# Mutating a minibinder against an ECF sigma factor

The target was an RNA polymerase sigma-70 factor of the ECF subfamily, from Bacillota.

Target sequence: MEQSIISLIQQATKGDSTAYKELFLQYQAMIYRTAYIYVNNEQDALDIVQETAYRSLLNIHRLKNPEYFKSWLIKITINCAIDFLRKRKHTTTSFLNEWDMKEYDPDVALSVSLLELVQKSLDEKEKSVVLLKYYYDYTLPVIAEILDLPLNTVKTILYRALKRLRVNVMEGSLYGE

Starting binder: MRFLRRIRRFFSRGGNSSKPREKEKVLEDIAKSSEELAEFFTSQSPRVYYSPLYDSLRFILFR

Modelled complex:
């Protein structure tokens, strides 16, 4: 990690709001892309980014080791995304899953990307483990720390997620990839 | 802009401290930047932004 980033983190943890802003802006694209995997909707992902900025601003003073800033921020992002999804489930229109409006029509499934398969096939914990493992390249012990889960639970979730993806690739006719 | 109004209401309850206004400004600046980023992101292919995920999953699923 660059010393300029470490210095910004140290200033932000001491209450420097300008340092916090500069720091967050360098990660906002990462946060947005992370949120988007859960909600597949621009405005919903923006809401998650903004909630992440709010929570991280209020809690960055508790960050003890600057080297964990990135994983700490990713953890907050994931929690915000999951909270957002659970809140939406509790607000009446339970049928309105707009990110799932694309059905697995056999003719459409021939062109479905792997990203859409992850978004549509996996539950919240499965998405989180797959994202942390394959997008962020974290080790399973670190993933367990980020998600507050036992290591063996993370292993089970990963195995289950990959099995589900394989099944859906075969049934969705997503040949070659 | 509903996020900005929510932030203003939250921090305006904090009284006369200059720190709450500073934090409100920071969050407003972040919100503006995030909206610009989202427009740019929408114009790009998901494969460009998620290539590590694509590459890993292709290898794992079809080993």
């Amino acid at each position: 990690m660059e010393q300029s980033i470490i210095s910004l983190i140290q200033q932000a943890t001491k209450g420097d709001s300008t340092a916090y802003k500069e720091l967050f802006l360098q990660y906002q694209a990462m946060i947005y892309r992370t949120a988007y995997i859960y909600v597949n909707n621009e405005q919903d992902a923006l809401d998650i980014v903004q909630e992440t900025a709010y929570r991280s601003l209020l809690n960055i003073h508790r960050l003890k080791n600057p080297e964990y800033f990135k994983s700490w921020l990713i953890k907050i992002t994931i929690n915000c995304a999951i909270d957002f999804l659970r809140k939406r489930k509790h607000t009446t229109t339970s049928f309105l899953n707009e990110w799932d409006m694309k059905e697995y029509d056999p003719d459409v499934a021939l062109s479905v990307s792997l990203l859409e398969l992850v978004q549509k096939s996996l539950d919240e914990k499965e998405k989180s483990v797959v994202l942390l493992k394959y997008y962020y390249d974290y080790t399973l012990p670190v993933i367990a720390e980020i998600l507050d889960l036992p290591l063996n639970t993370v292993k089970t979730i990963l195995y289950r997620a990959l099995k589900r993806l394989r099944v859906n690739v075969m049934e969705g006719s997503l040949y070659g990839e | 802009m509903r996020f900005l109004r929510r932030i203003r209401r939250f921090f305006s309850r904090g009284g006369n401290s200059s720190k709450p206004r500073e934090k409100e400004k920071v969050l407003e600046d972040i919100a503006k930047s995030s909206e610009e980023l989202a427009e740019f992101f929408t114009s790009q292919s998901p494969r460009v932004y998620y290539s590590p995920l694509y590459d890993s999953l292709r290898f794992i699923l079809f080993r």

Every structure and outcome here reflects a computed prediction of the interface, and none was measured at the bench.

## Helix 2 and the ends of the binder

The first design changed binder leucine 37 to valine, in helix 2, and was predicted to be beneficial. Val37 lay against the same target residues as the leucine had: Gln28, Ala29 and Tyr32. The shorter, branched side chain may have fitted that surface more comfortably, though the contacts alone did not explain the gain. This design became the baseline.

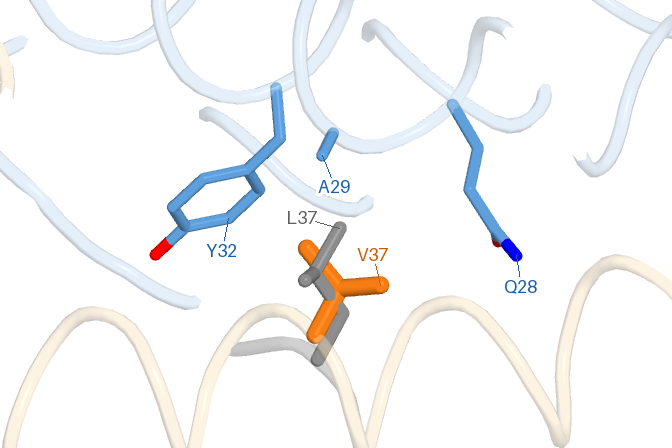
Binder leucine 37 to valine, with the old side chain in gray, the new one in orange, and target Gln28, Ala29 and Tyr32 in blue. Throughout, dashed lines are the polar contacts of just the one model drawn; some don't hold up in repeat predictions, and the text doesn't count them.

Changing phenylalanine 3 to alanine in the binder's N-terminal loop, together with serine 33 to glycine in helix 2, was predicted to be neutral. Phe3 had touched target Glu51, whereas Ala3 met Gln50, and Gly33 gave up the serine's hydrogen bond to target Gln28. Contacts came and went elsewhere, and a new salt bridge from binder Arg2 to target Asp44 may have helped offset the losses. Neither mutation was kept.

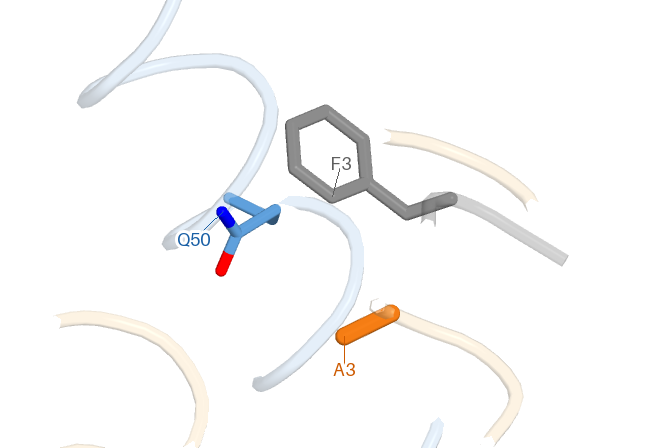
Binder phenylalanine 3 to alanine beside target Gln50, with the old binder superimposed on the new pose.

At the binder's other end, in helix 3, phenylalanine 62 to leucine left predicted affinity about where it was. The ring had rested on target Val169 and Glu177, while the leucine only grazed Val169. Those peripheral contacts apparently contributed little, and the baseline retained Phe62.

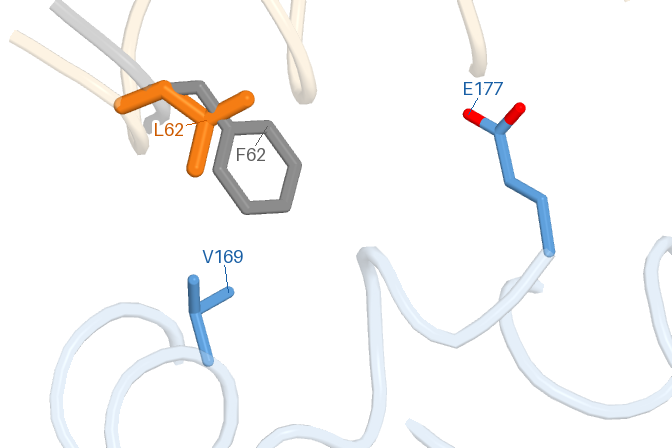
Binder phenylalanine 62 to leucine, with target Val169 and Glu177.

## The target face around Phe24 and Tyr54

The next design paired arginine 6 to histidine in binder helix 1 with isoleucine 30 to phenylalanine in helix 2, and predicted affinity fell sharply. His6 leaned on target Tyr54 but lacked the arginine's salt bridge to target Glu51. Ile30 had nestled against target Phe24 and Ala53; the larger ring also reached Tyr20, Lys21 and Leu25, while binder Val26 lost touch with target Tyr20. Crowding, the lost charge pair or both could have been responsible, and the design was dropped.

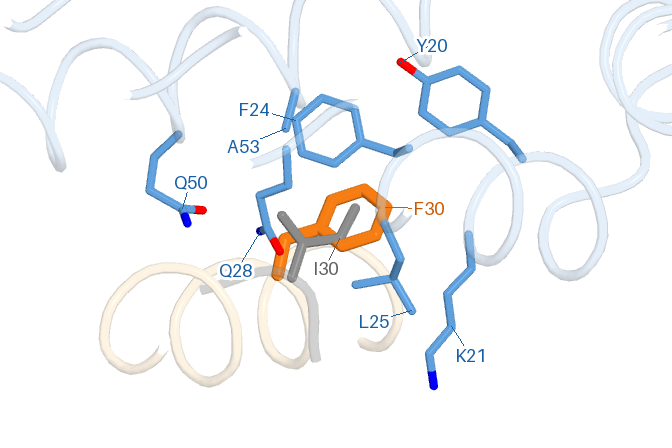
Binder isoleucine 30 to phenylalanine among target Tyr20, Lys21, Phe24, Leu25, Gln28, Gln50 and Ala53.

Isoleucine 7 to leucine in binder helix 1, combined with lysine 23 to tyrosine in helix 2, was expected to enhance affinity. Position 7 stayed on target Tyr54. Where Lys23 had touched only target Leu57, Tyr23 spread across Ser17, Leu57 and Leu58, and an aromatic ring plausibly covers those leucines better than a flexible, charged chain. Binder Arg6 and Phe10 also gained contact with target Tyr54 and Leu58, respectively. The credit could not be divided between the mutations, and both joined Val37 in the baseline.

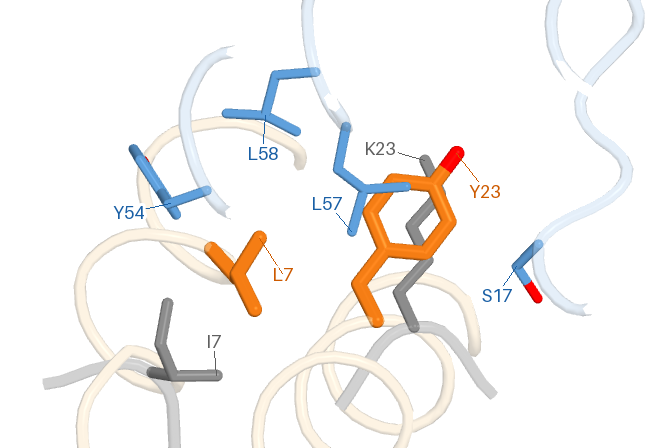
Binder lysine 23 to tyrosine and isoleucine 7 to leucine, with target Ser17, Tyr54, Leu57 and Leu58.

Valine 26 to serine in binder helix 2, made alongside leucine 53 to valine in helix 3, was predicted to be severely damaging. Val26 had covered target Ser17, Tyr20 and Lys21. The serine hydrogen-bonded to Ser17 but left the other two, and binder Glu22 lost its own hold on Ser17. The salt bridge from binder Arg2 to target Asp47 also went. Since position 53 still met target Tyr135, lost nonpolar packing at 26 seemed the likelier cause, although neither mutation was tried alone. Both were discarded.

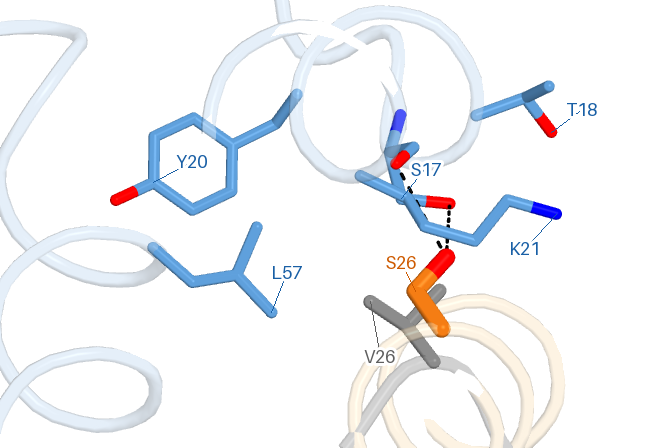
Binder valine 26 to serine near target Ser17, Thr18, Tyr20, Lys21 and Leu57.

## Helix 3 and the N-terminal loop

Late in binder helix 3, isoleucine 60 to leucine was predicted to be tolerated. The leucine remained against target Tyr134 but no longer reached Leu162. A hydrophobic side chain of this size seemed to suffice whichever way it branched, and the baseline stayed as it was.

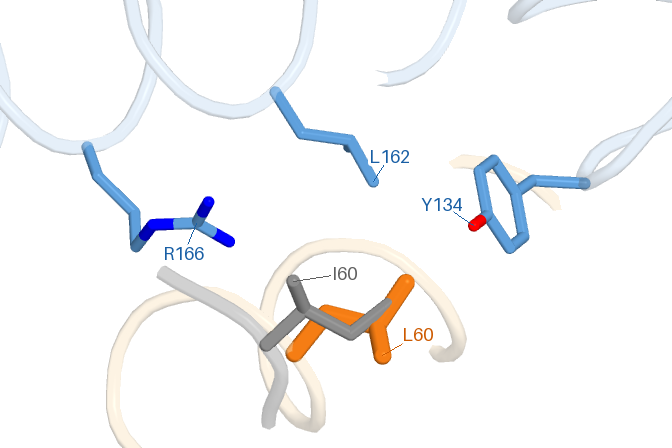
Binder isoleucine 60 to leucine, with target Tyr134, Leu162 and Arg166.

Phenylalanine 3 to alanine, now made alone in the binder's loop, was expected to reduce affinity. In this baseline the ring lay across target Gln50 and Tyr54. Alanine kept only the Tyr54 contact, and neighboring binder Arg2 lost its salt bridge to target Asp47, so the ring may have steadied the loop. The earlier, neutral design containing this mutation had also carried Gly33 and came from a baseline in which Phe3 sat differently, suggesting that the ring's value depended on context. Phe3 stayed.

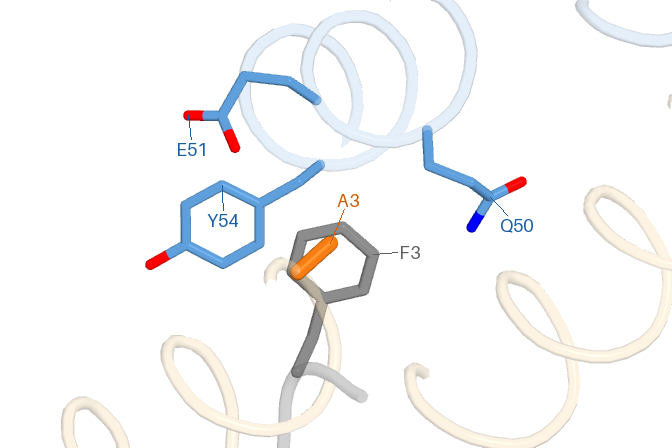
Binder phenylalanine 3 to alanine, with target Gln50, Glu51 and Tyr54.

With proline 52 to arginine, in binder helix 3, predicted affinity hardly moved. Both side chains rested against target Tyr135, the arginine presumably using its aliphatic stem. A backbone hydrogen bond appeared between binder Ile60 and target Arg166 without evident benefit, and the mutation was not adopted.

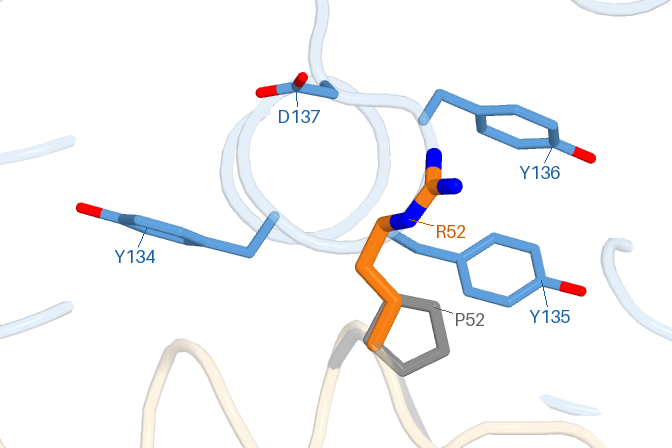
Binder proline 52 to arginine beside target Tyr134, Tyr135, Tyr136 and Asp137.

In the same helix, valine 48 to glutamate was predicted to be neutral. Neither residue made a persistent contact with the target, which probably explains why adding a charge mattered so little. The baseline kept its valine.

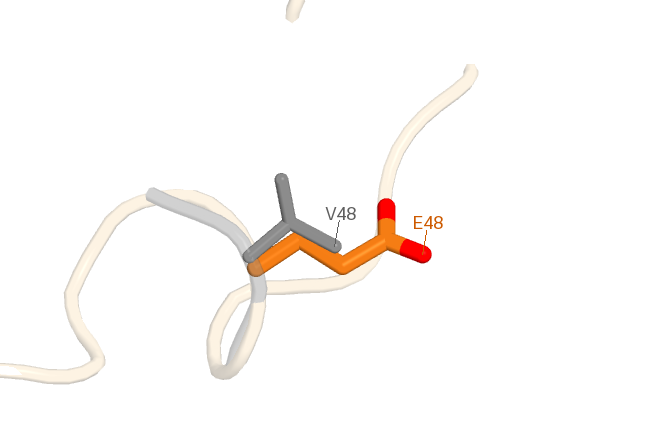
Binder valine 48 to glutamate, with no target residue near enough to be drawn.

## Along target Phe24 and Ser17

A design carrying isoleucine 30 to alanine in binder helix 2 and arginine 58 to tyrosine in helix 3 was predicted to be strongly deleterious. Ala30 still touched target Phe24 but fell short of Ala53, and binder Leu27 and Ala31 lost their backbone hydrogen bonds to target Gln50. Tyr58 met target Leu114, as the arginine had. An underfilled site at position 30 may have unsettled helix 2, though a cost from the tyrosine could not be excluded. Neither was carried forward.

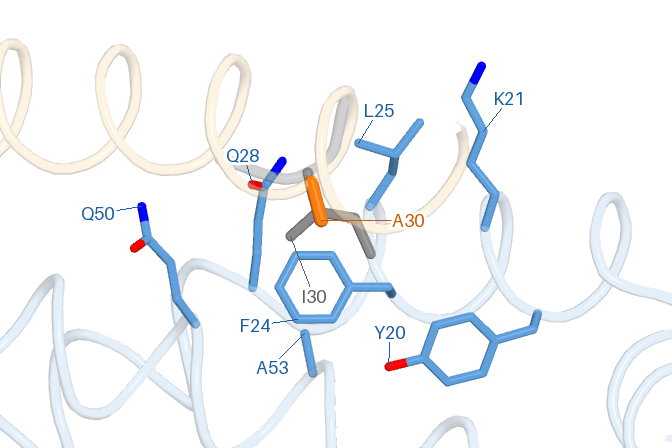
Binder isoleucine 30 to alanine amid target residues including Phe24, Gln50 and Ala53.

When isoleucine 30 to lysine was combined with serine 33 to asparagine, both in binder helix 2, predicted affinity fell steeply. The binder could not be placed reliably on the target, so the new contacts were unknown. Lysine would bring a charge to the nonpolar patch at target Phe24 and Ala53, and asparagine might not reproduce the serine's hydrogen bond to target Gln28. The charge seemed the more likely problem, since the neutral Gly33 design had also lacked that bond. The baseline was unchanged.

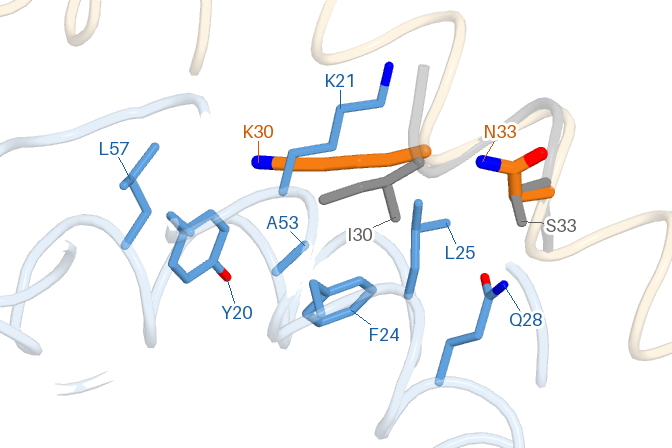
Binder isoleucine 30 to lysine and serine 33 to asparagine, with target residues including Phe24, Gln28 and Ala53.

Arginine 2 to lysine in the binder's loop, plus glutamate 22 to tyrosine in helix 2, was predicted to be damaging. Arg2 had formed a salt bridge with target Asp47 and touched Gln50; lysine, despite its matching charge, held neither, perhaps for want of arginine's reach and broad guanidinium group. Tyr22 stayed against target Ser17 but lacked the glutamate's hydrogen bond. Packing also shifted around target Tyr54 and Leu58. Either mutation could have contributed, and both were set aside.

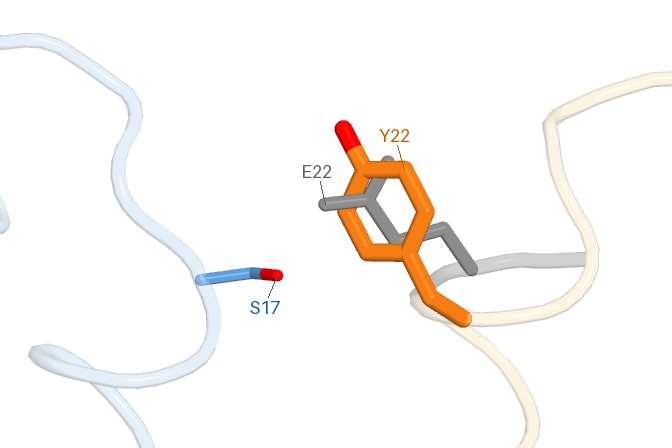
Binder glutamate 22 to tyrosine next to target Ser17.

On its own, binder glutamate 22 to glutamine was expected to reduce affinity. Glutamine preserved both the hydrogen bond and the packing with target Ser17, so the local contacts offered no explanation. The losses were in binder helix 1, where Arg6 left target Glu51 and Tyr54, and Phe10 left target Leu58. The negative charge may have helped position that arginine-rich helix, though this was only an inference. Glu22 was retained.

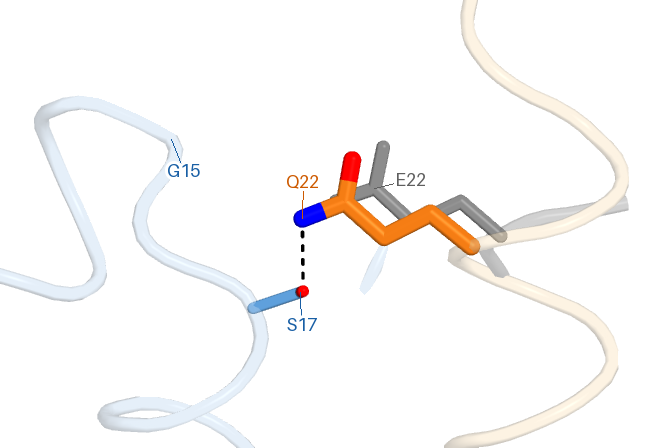
Binder glutamate 22 to glutamine, with target Gly15 and Ser17.

Pairing glutamate 22 to glutamine with arginine 47 to glutamate, in binder helix 3, was predicted to be deleterious. Gln22 still hydrogen-bonded to target Ser17, but Glu47 lost the arginine's contact with target Ser111. The salt bridges from binder Arg2 and Arg6 disappeared as well. Because Gln22 alone had already lowered predicted affinity, this design said little about position 47, and it was not kept.

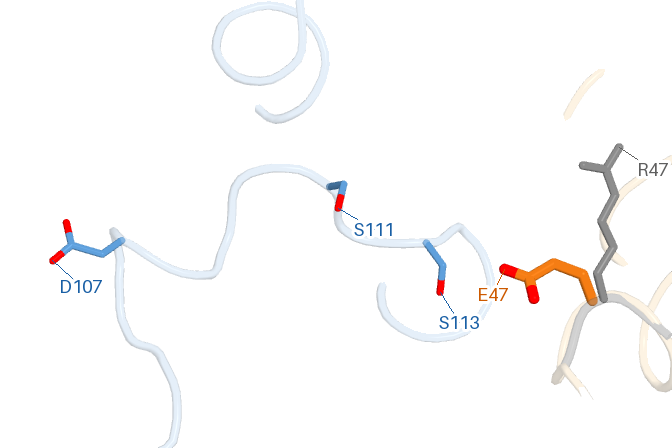
Binder arginine 47 to glutamate near target Asp107, Ser111 and Ser113.

## Around target Tyr32, Tyr54 and Leu58

The binder next received phenylalanine 41 to valine in helix 2 and phenylalanine 62 to isoleucine in helix 3, and predicted affinity fell. Phe41 had spanned target Tyr32, Arg33 and Tyr36. Valine reached only Tyr32, which in turn lost its contact with binder Val37. Ile62 came away from target Val169, Tyr175 and Glu177. The earlier tolerance of leucine at 62 pointed toward position 41 as the larger cost, without proving it. Both phenylalanines remained in the baseline.

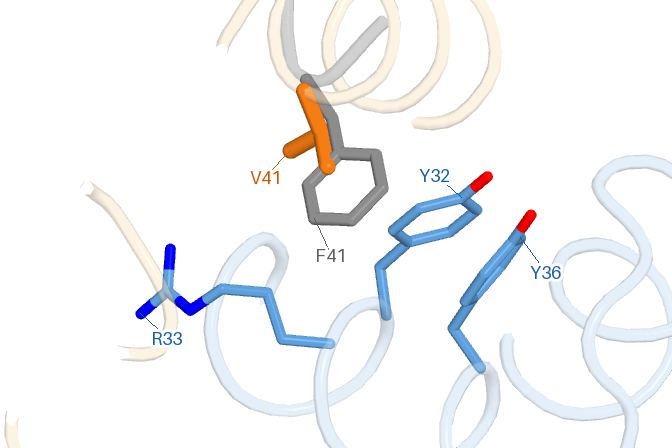
Binder phenylalanine 41 to valine, with target Tyr32, Arg33 and Tyr36.

In binder helix 1, leucine 7 to tyrosine was predicted to be damaging. Either residue lay against target Tyr54, but with the tyrosine present, binder Arg6 lost contact with that ring and binder Phe10 gained it. The bulkier side chain may have nudged the helix into a less favorable position, and Leu7 was kept.

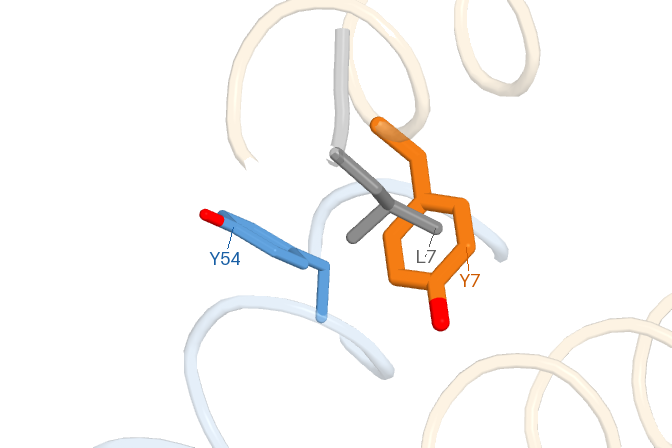
Binder leucine 7 to tyrosine beside target Tyr54, with the old binder overlaid on the new pose.

One turn along the same helix, phenylalanine 10 to glycine was expected to reduce affinity. The ring had covered target Leu58, whereas glycine made no lasting contact. Removing hydrophobic surface probably contributed, as might glycine's tendency to loosen a helix. The mutation was dropped.

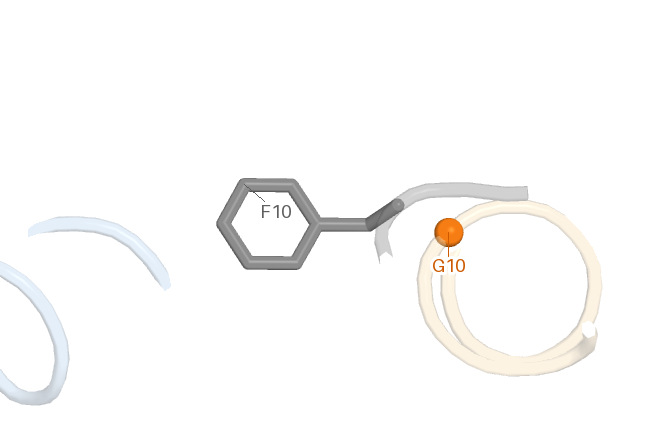
Binder phenylalanine 10 to glycine, with the old binder overlaid on the new pose and no target residue close enough to be drawn.

## The whole interface

The best design overall carried leucine 37 to valine, isoleucine 7 to leucine and lysine 23 to tyrosine. Its interface was modelled with confidence, and the combination was predicted to be highly advantageous relative to the starting binder.

Final binder: MRFLRRLRRFFSRGGNSSKPREYEKVLEDIAKSSEEVAEFFTSQSPRVYYSPLYDSLRFILFR

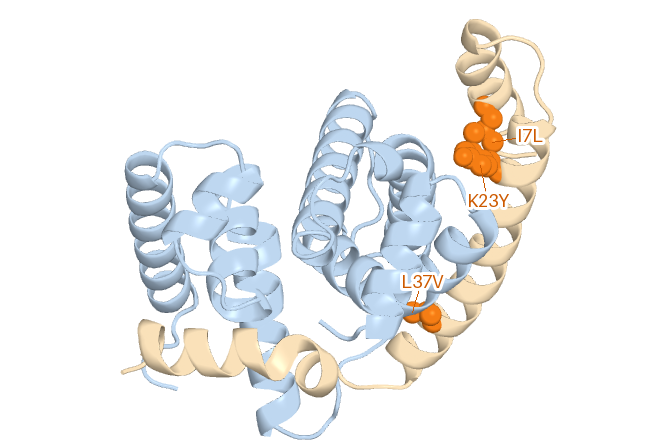
The final complex, with the target in pale blue, the binder in pale orange and the side chains that differ from the start as orange spheres.

The predictions favored a binder whose helix 2 laid well-fitted hydrophobic side chains along the target: Val26 against target Tyr20 and Lys21, Ile30 against target Phe24 and Ala53, a compact Val37 against target Ala29 and Tyr32, and a broad Phe41 across target Tyr32, Arg33 and Tyr36. Position 30 looked especially demanding. Larger, smaller and charged replacements all accompanied large falls in predicted affinity, although each came with a second mutation.

Around target Tyr54, Leu57 and Leu58, the favored binder combined an aliphatic Leu7 with aromatic Tyr23, Phe10 and, in the final context, Phe3. The predictions also favored keeping binder Arg2 and Arg6 opposite target Asp47 and Glu51, and a glutamate at binder position 22. Helix 3 added a largely hydrophobic contact surface around target Leu114, Tyr134 and Tyr135. It tolerated the single mutations at 48, 52, 60 and 62 without gaining from them, while its Tyr50, Tyr54 and Leu61 contacted the target but were never varied.

The predictions argued against trimming the binder's rings at 3, 10 and 41, enlarging position 7 to tyrosine, removing the charge at 22, or trading nonpolar packing at 26 and 30 for polar groups. Extra contacts alone were a poor guide: the designs with a wider-reaching Phe30 and a hydrogen-bonding Ser26 were both predicted to bind far more weakly than their baselines.